Client: What is the target?

Consultant: RelE, the toxin of a bacterial addiction module. The site spans a strand near its N-terminus and neighbouring helices.

Client: The target sequence is MNRNISISKSADRFLSRVPRKHAAQIAKKIVALLEDPRPEDSISMKGSVFFRVDSGEYRIVYRFDNSTVFVSVIGKRNDGDVYRKAKRVE

The starting nanobody is QVQLVESGGGVVQPGRSLRLSCAASGSYIFMLVMGWYRQAPGKQRELVASIDSLTGSTNYADSVKGRFTISRDNSKNTMYLQMNSLKPEDTAVYYCYANMISRGPDGRSRRYDYWGQGTQVTVSS

Co-folded model of the target and the binder:
Amino acid sequence: MNRNISISKSADRFLSRVPRKHAAQIAKKIVALLEDPRPEDSISMKGSVFFRVDSGEYRIVYRFDNSTVFVSVIGKRNDGDVYRKAKRVE
Amino acid sequence: QVQLVESGGGVVQPGRSLRLSCAASGSYIFMLVMGWYRQAPGKQRELVASIDSLTGSTNYADSVKGRFTISRDNSKNTMYLQMNSLKPEDTAVYYCYANMISRGPDGRSRRYDYWGQGTQVTVSS
């Protein structure tokens, strides 16, 4: 693992509100991005620098460079607000 | 802030056992790696055992393989080192180590290394 991670305040707050087991599952998915920030299930979000991956019913919106994965928003997969929140946190 | 607190050290006779515990306290998100290091007088700090939270993989120093067992309780964020068949050569200060995602001074969460204060293990006859 060579990359660092930076989790936005909004994503951190979301993690604190979900059950601990779900937070652990989400965190595990995020940690996997440190080794491969573009896994096969990652989707580029059109018109932006963001990507998304899902962990169960949750969606993780992030960007990255050579040194860091930046987690911008975490929300429920069926919440249309995730894209708007990601752009604001940027 | 995160603190690591070790417990379970002491003075024992050769051949006996001790169990070390390390509890993480404070606000953090995810534990990536936990481990135990030790330092004897006049020597460099060396890895004793580690466990990767993502894979569950363990790693041991050759000198402790078969005698020491690292384990963790994910629900309690606590790590243990079971030390069996203790030898005088195991005498050292044992340090808990963790690499974890925790909140930094700027309010954003990142990867940090944390060290405990150490607990003395003395094996003497």

How do they meet?

Consultant: Numbering each chain sequentially, the binder's CDR3 follows the target strand around Ile5, Ser6 and Ile7, while its Arg103 forms a salt bridge with target Asp12. CDR1 and CDR2 rest against target Asp12, Ala27, Lys28 and Val31. All structures and outcomes here are computed, not measured.

Client: Is the binder with Phe30 to Tyr and Ile101 to Gln stronger than the starting design?

Consultant: No, it is predicted to be much weaker. Phe30 packs on target Ala27 and Val31, and Ile101 on target Ile5. Polar groups may suit these greasy surfaces poorly, but the mutant has no reliable pose to confirm that.

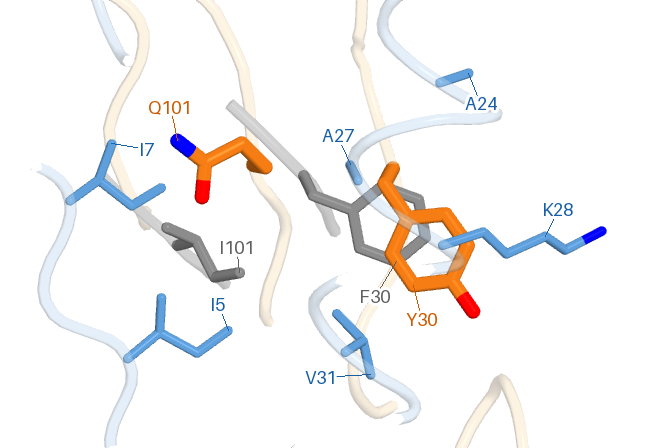
Phe30 to Tyr and Ile101 to Gln near target Ile5, Ala27 and Val31, with old side chains gray, new ones orange and target residues blue. Each close-up shows one of several predicted models, with close polar atoms joined by dashes; the text goes by what most predictions agree on, which may be fewer bonds.

Client: Which way would Ile101 to Tyr, Arg108 to Gln and Arg111 to Ile move binding?

Consultant: Downward, by prediction. Arg108 hydrogen-bonds to target Ser6, and Arg111 to the backbone of target Arg3, which an isoleucine side chain cannot do. Tyrosine also adds bulk beside target Ile5. The new contacts are uncertain.

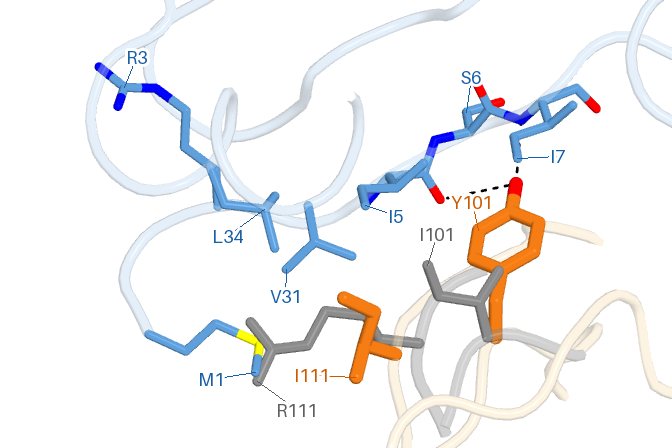
Ile101 to Tyr and Arg111 to Ile near target Arg3, Ile5 and Ile7.

Client: Arg108 to Leu with Arg111 to Trp: good idea or bad for binding?

Consultant: Bad; predicted binding drops sharply. Both arginines give way to largely hydrophobic residues, plausibly sacrificing their hydrogen bonds to the target strand, although no dependable pose emerges.

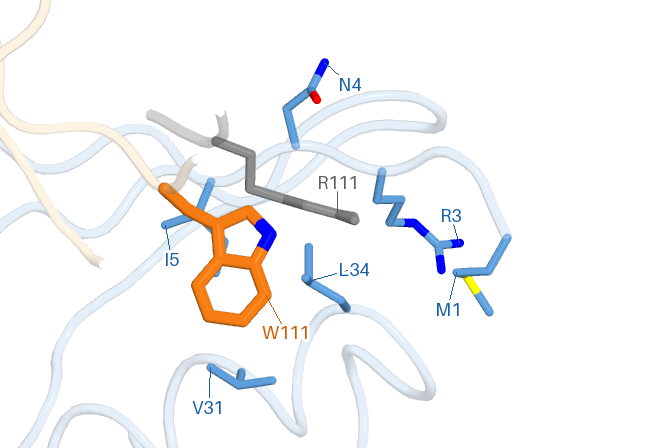
Arg111 to Trp near target Arg3, Asn4 and Ile5.

Client: Would Leu32 to Val, Leu54 to Phe and Gly107 to Tyr destabilise the complex?

Consultant: Yes, that is the prediction. The leucines pack on target Val31 and Lys28 respectively, while Gly107 grazes target Lys9. One side chain shrinks and two become rings, but the uncertain placement leaves the cause open.

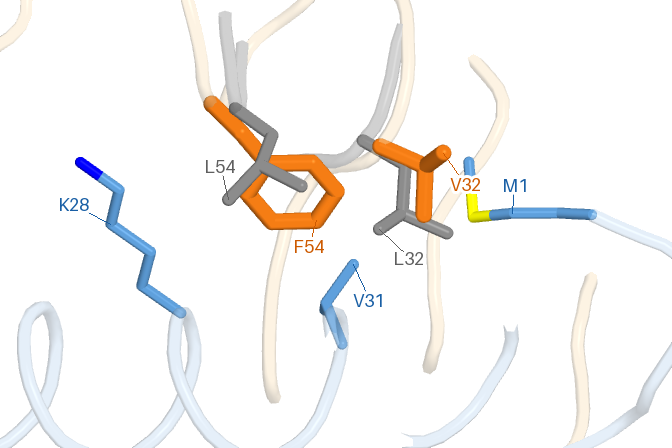
Leu54 to Phe and Leu32 to Val, laid onto the earlier design's pose, near target Lys28 and Val31.

Client: How does Ile101 to Ser, Ser109 to Ile and Arg110 to Gly compare with the running best?

Consultant: Its predicted affinity falls far short. Ile101 and Arg110 both pack on target Ile5, and Ser109 pairs backbone to backbone with target Ile7. Stripping the cover from Ile5 and loosening the loop with glycine could both hurt, though the pose is unresolved.

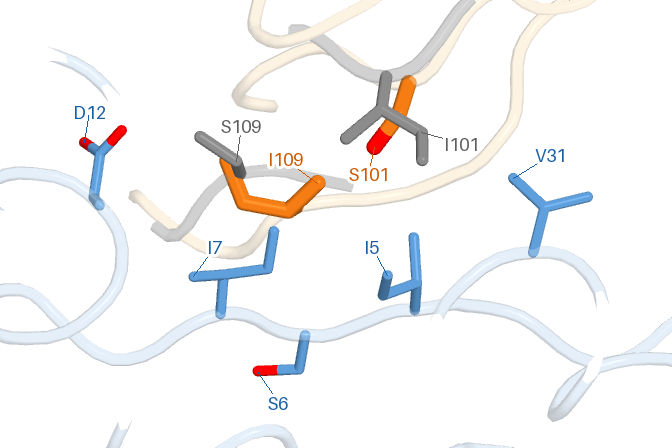
Ser109 to Ile and Ile101 to Ser near target Ile5, Ile7 and Asp12.

Client: Is the mutant with Ile29 to Val, Leu54 to Ile and Ser109 to Ala a stronger binder?

Consultant: No, it is modelled as weaker. The original residues lie against target Asp12, Lys28 and Ile7 respectively. These are mild mutations, and without a trustworthy pose the contacts cannot explain the decline.

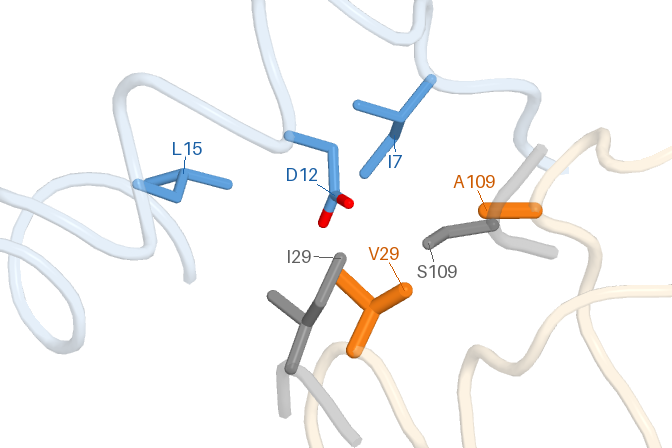
Ser109 to Ala and Ile29 to Val near target Ile7, Asp12 and Leu15.

Client: Where would Leu32 to Ser, Ile101 to Leu and Arg111 to Gly take binding?

Consultant: Downward, in the prediction. Serine offers less hydrophobic surface to target Val31, leucine changes the shape facing target Ile5, and glycine has no side chain to reach target Arg3. Any could matter, since the docking is uncertain.

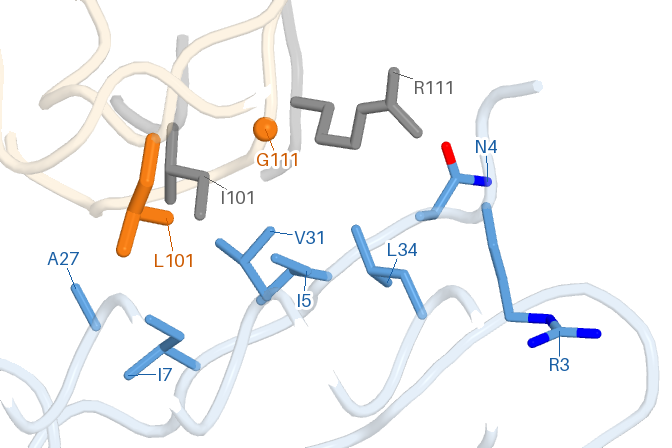
Ile101 to Leu and Arg111 to Gly near target Arg3, Ile5 and Ile7.

Client: Are Ile29 to Thr, Arg108 to Tyr and Arg110 to Tyr a good idea?

Consultant: Yes, predicted affinity rises, making this the running best. Thr29 keeps the packing on target Asp12 and adds a hydrogen bond, a natural role for a hydroxyl beside a carboxylate. Tyr108 trades the bond to target Ser6 for packing on Ser8, and position 110 shifts from target Ile5 to Ser6. Binder Phe30 also gains target Ile7, Leu54 gains target Ala27, and Ser109 bonds to target Asp12. The three mutations share the credit.

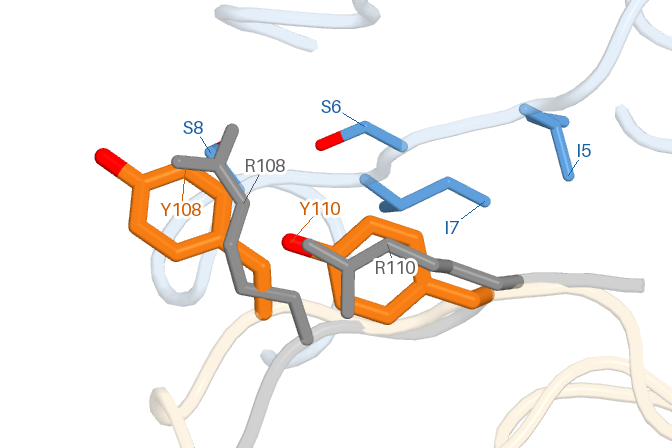
Arg108 to Tyr and Arg110 to Tyr near target Ile5, Ser6 and Ser8.

Client: Would you expect Thr29 to Asn and Ile101 to Lys to destabilise the complex?

Consultant: Yes, severely, according to the prediction. Asparagine may not reproduce threonine's fit against target Asp12, and lysine brings charge where Ile101 lightly brushes target Ile5 and Ile7. No firm pose tests either idea.

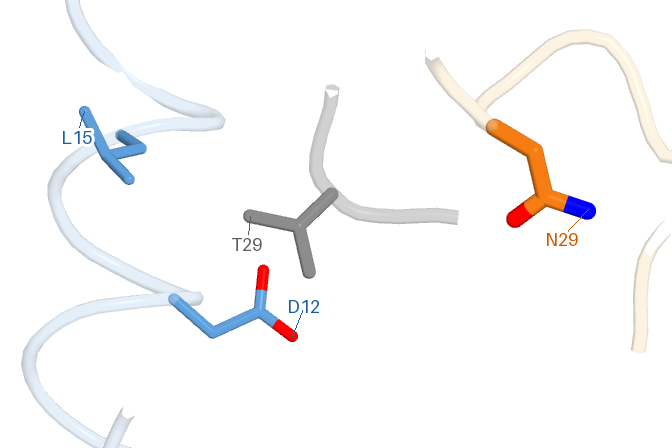
Thr29 to Asn, laid onto the earlier design's pose, near target Asp12 and Leu15.

Client: How does Leu32 to Ile with Thr55 to Ser compare in affinity?

Consultant: It is predicted to outperform the running best, and replaces it. Before and after, position 32 only skims target Val31, and position 55 target Lys28. However, binder Phe30 and Leu54 now pack on Val31, so the benefit may come indirectly, through neighbours settling onto the helix.

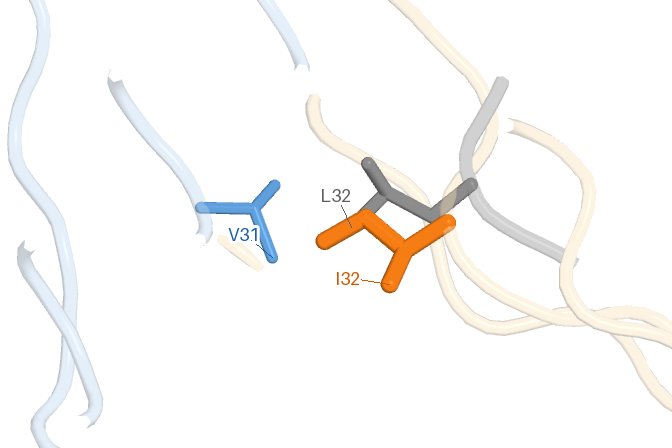
Leu32 to Ile beside target Val31.

Client: Do Thr29 to Val, Phe30 to Met and Ile32 to Val make a stronger binder?

Consultant: No, a far weaker one is predicted. Valine lacks Thr29's hydroxyl for target Asp12, methionine replaces a ring spanning target Ile7, Leu15, Ala27 and Val31, and position 32 shrinks beside Val31. Where this mutant sits is unclear.

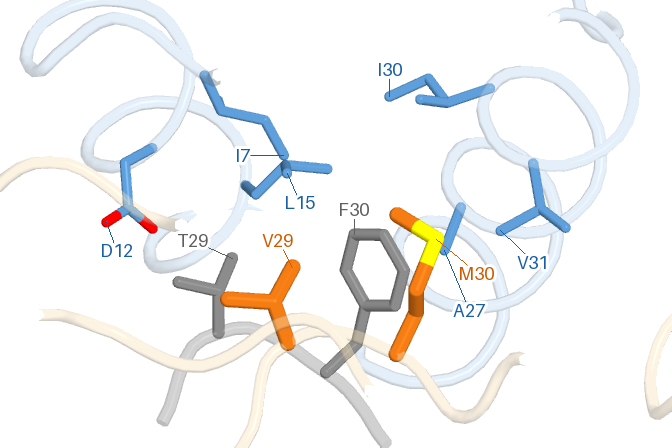
Phe30 to Met and Thr29 to Val near target Ile7, Asp12, Leu15 and Val31.

Client: Which way does binding go with just Thr29 to Val and Ile32 to Val?

Consultant: Steeply downward in the prediction, again without a reliable pose. This pair is therefore costly even with binder Phe30 intact. Valine resembles threonine in shape, so the missing bond to target Asp12 is a suspect, but so is the smaller residue at 32.

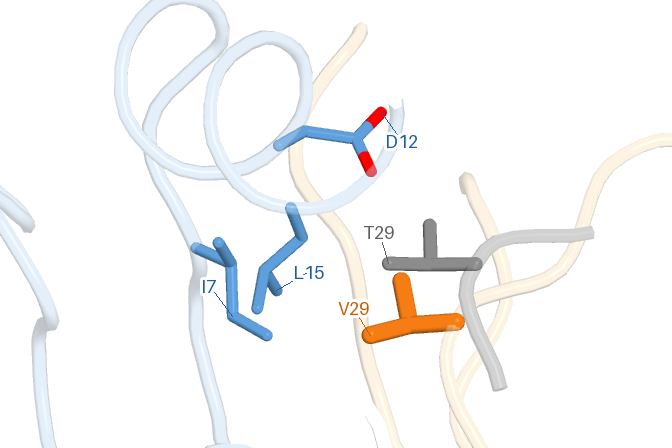
Thr29 to Val near target Ile7, Asp12 and Leu15.

Client: Ile101 to Val alone: good or bad for binding?

Consultant: Good; computed affinity rises, and it joins the running best. Ile101 packs on target Ile7, whereas Val101 contacts both Ile5 and Ile7. Binder Arg111 also regains its bond to the target Arg3 backbone and packs on Ile5. Trimming one carbon while staying hydrophobic seems to let the loop seat better.

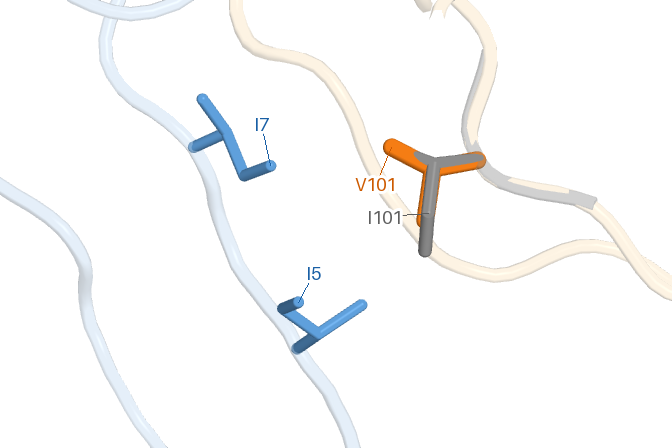
Ile101 to Val beside target Ile5 and Ile7.

Client: Would Phe30 to Leu, Tyr108 to Thr and Arg111 to Lys destabilise the complex?

Consultant: Yes, a large loss of stability is predicted. Leu30 keeps target Ile7 and Ala27 but loses Val31. Thr108 merely grazes the strand, where tyrosine packs on target Ser8 and Lys9. Lys111 retains arginine's contacts and adds packing on target Asn4 and a backbone bond with Ile5, so the two shrunken aromatic positions look the likelier causes.

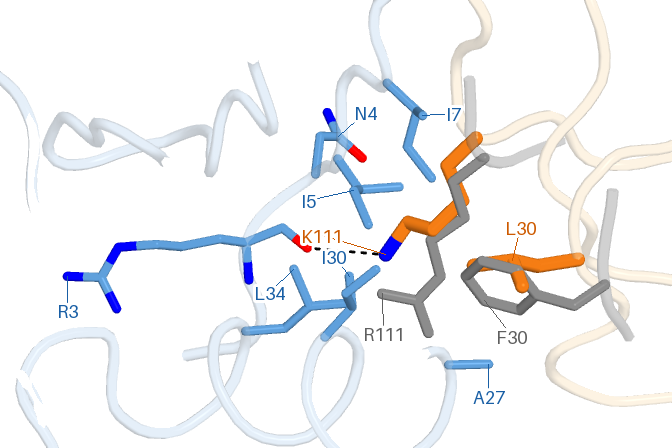
Arg111 to Lys and Phe30 to Leu near target Asn4, Ile5, Ile7 and Ala27.

Client: How does Leu54 to Met, Gly107 to Ser and Tyr110 to Phe measure up?

Consultant: It falls well short in predicted affinity. Met54 keeps target Ala27 but exchanges Val31 for Lys28. Position 107 still grazes target Lys9, and 110 still packs on target Ser6. Losing Val31 may matter, but these contacts hardly explain so large a drop.

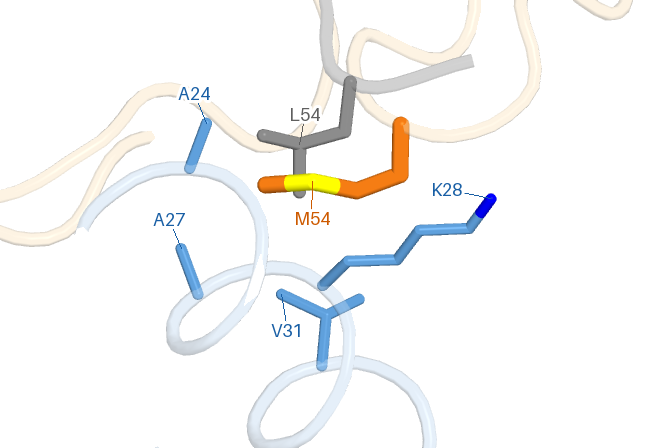
Leu54 to Met near target Ala27, Lys28 and Val31.

Client: Is the mutant with Phe30 to Tyr, Ile32 to Leu and Arg111 to Gly stronger?

Consultant: No, it is computed to be much weaker, with no convincing pose. Tyrosine brings a hydroxyl to the target's hydrophobic patch, leucine reshapes the contact with target Val31, and glycine removes the side chain lying on target Ile5. Their effects cannot be separated.

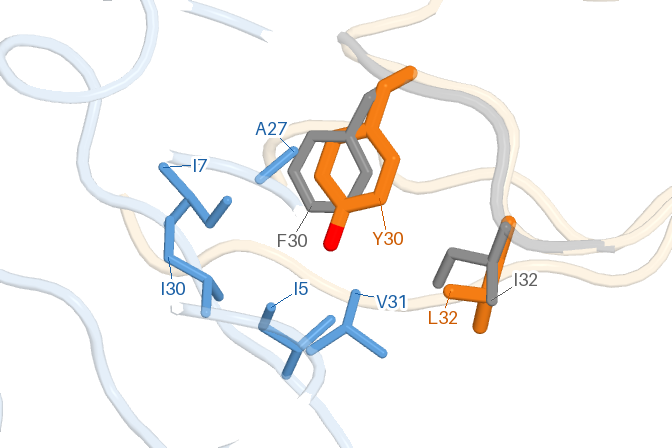
Phe30 to Tyr and Ile32 to Leu, laid onto the earlier design's pose, near target Ile7, Ala27 and Val31.

Client: In what direction would Met100 to Leu, Ser109 to Ala and Tyr110 to His move binding?

Consultant: Upward, by prediction, so all three carry forward. His110 still packs on target Ser6 and adds a hydrogen bond to the Ile5 backbone. Ala109 keeps the backbone pairing with target Ile7 but loses the bond to Asp12. Binder Tyr108 gains Ile7 as Val101 loses it, and neither residue at 100 makes steady contact. Histidine's new bond may help offset the losses.

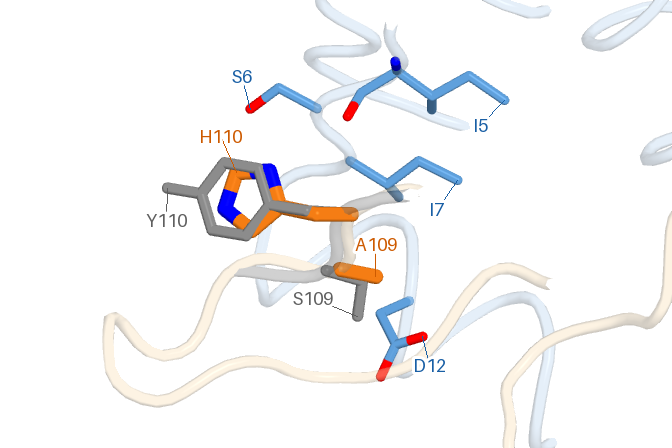
Ser109 to Ala and Tyr110 to His near target Ile5, Ser6, Ile7 and Asp12.

Client: Tyr108 to Arg, Ala109 to Ser and Arg111 to Lys: good idea or bad?

Consultant: Good; predicted affinity climbs, and this becomes the running best. Arg108 keeps tyrosine's packing on target Ile7 and Ser8, adds Ser6, and hydrogen-bonds to that serine's side chain and backbone. Ser109 restores the bond to target Asp12, on which binder Thr29 also packs. Lys111 leaves target Arg3 for Leu34. The richer hydrogen bonding is a plausible reason.

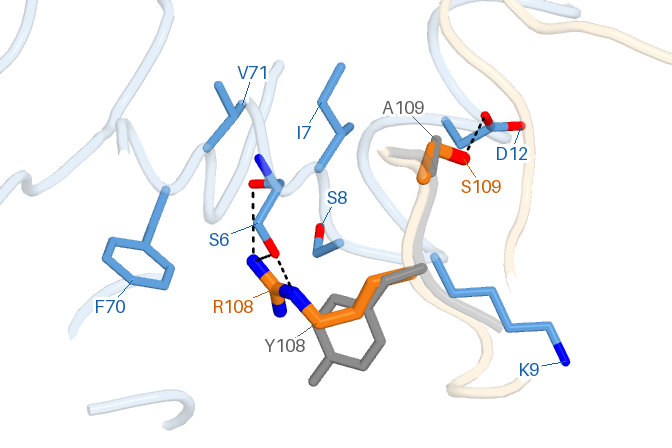
Tyr108 to Arg and Ala109 to Ser near target Ser6, Ile7, Ser8 and Asp12.

Client: Would Thr29 to Val, Arg108 to Tyr and Lys111 to Arg destabilise the complex?

Consultant: Yes, it is predicted to be less stable, so the running best stands. Val29 loses the bond to target Asp12 and only brushes it and Leu15. Tyr108 retains just target Ser8, and binder Phe30 loses target Leu15. Arg111 swaps target Leu34 for Ile5 and the Arg3 backbone, which apparently does not compensate.

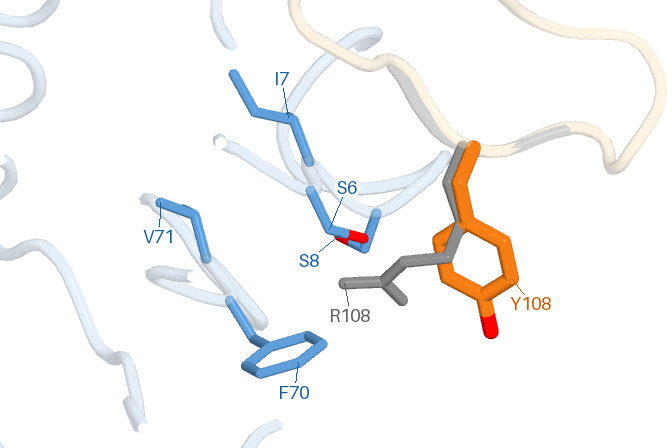
Arg108 to Tyr near target Ser6, Ile7 and Ser8.

Client: Which design is best overall?

Consultant: The running best, predicted to bind far better than the start, with a confidently modelled interface. It carries Ile29 to Thr, Leu32 to Ile, Thr55 to Ser, Met100 to Leu, Ile101 to Val, Arg110 to His and Arg111 to Lys. Its sequence is QVQLVESGGGVVQPGRSLRLSCAASGSYTFMIVMGWYRQAPGKQRELVASIDSLSGSTNYADSVKGRFTISRDNSKNTMYLQMNSLKPEDTAVYYCYANLVSRGPDGRSHKYDYWGQGTQVTVSS

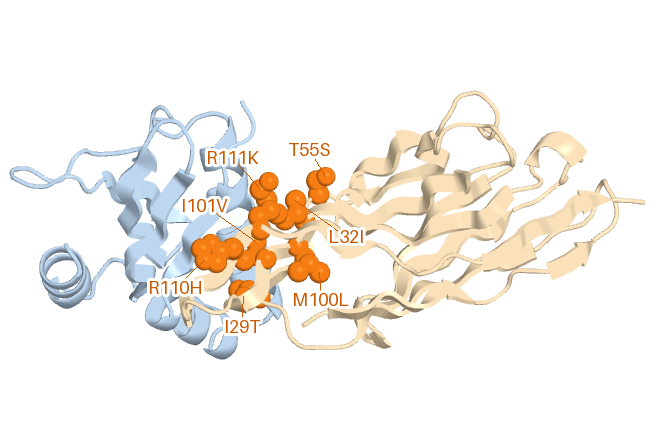
The final complex, with the target pale blue, the binder pale orange and side chains differing from the start as orange spheres.

Client: What does this target want from a binder?

Consultant: The predictions favor hydrophobic cover for the patch around target Ala27 and Val31, supplied by binder Phe30, Ile32 and Leu54. Target Asp12 suits polar partners: hydroxyls at binder 29 and 109, and the salt bridge from Arg103, despite its proximity to target Lys9. Along the target strand, they favor backbone pairing at binder 109, hydrogen-bonding side chains such as Arg108 and His110, a small hydrophobic residue at 101, and a long basic one at 111.

They disfavor replacing Phe30 or Leu54, losing Thr29's hydroxyl, putting polar or bulky residues at 101, and putting glycine or hydrophobic residues at 111. Those warnings all come from combined mutations; only valine's advantage at 101 is shown in isolation.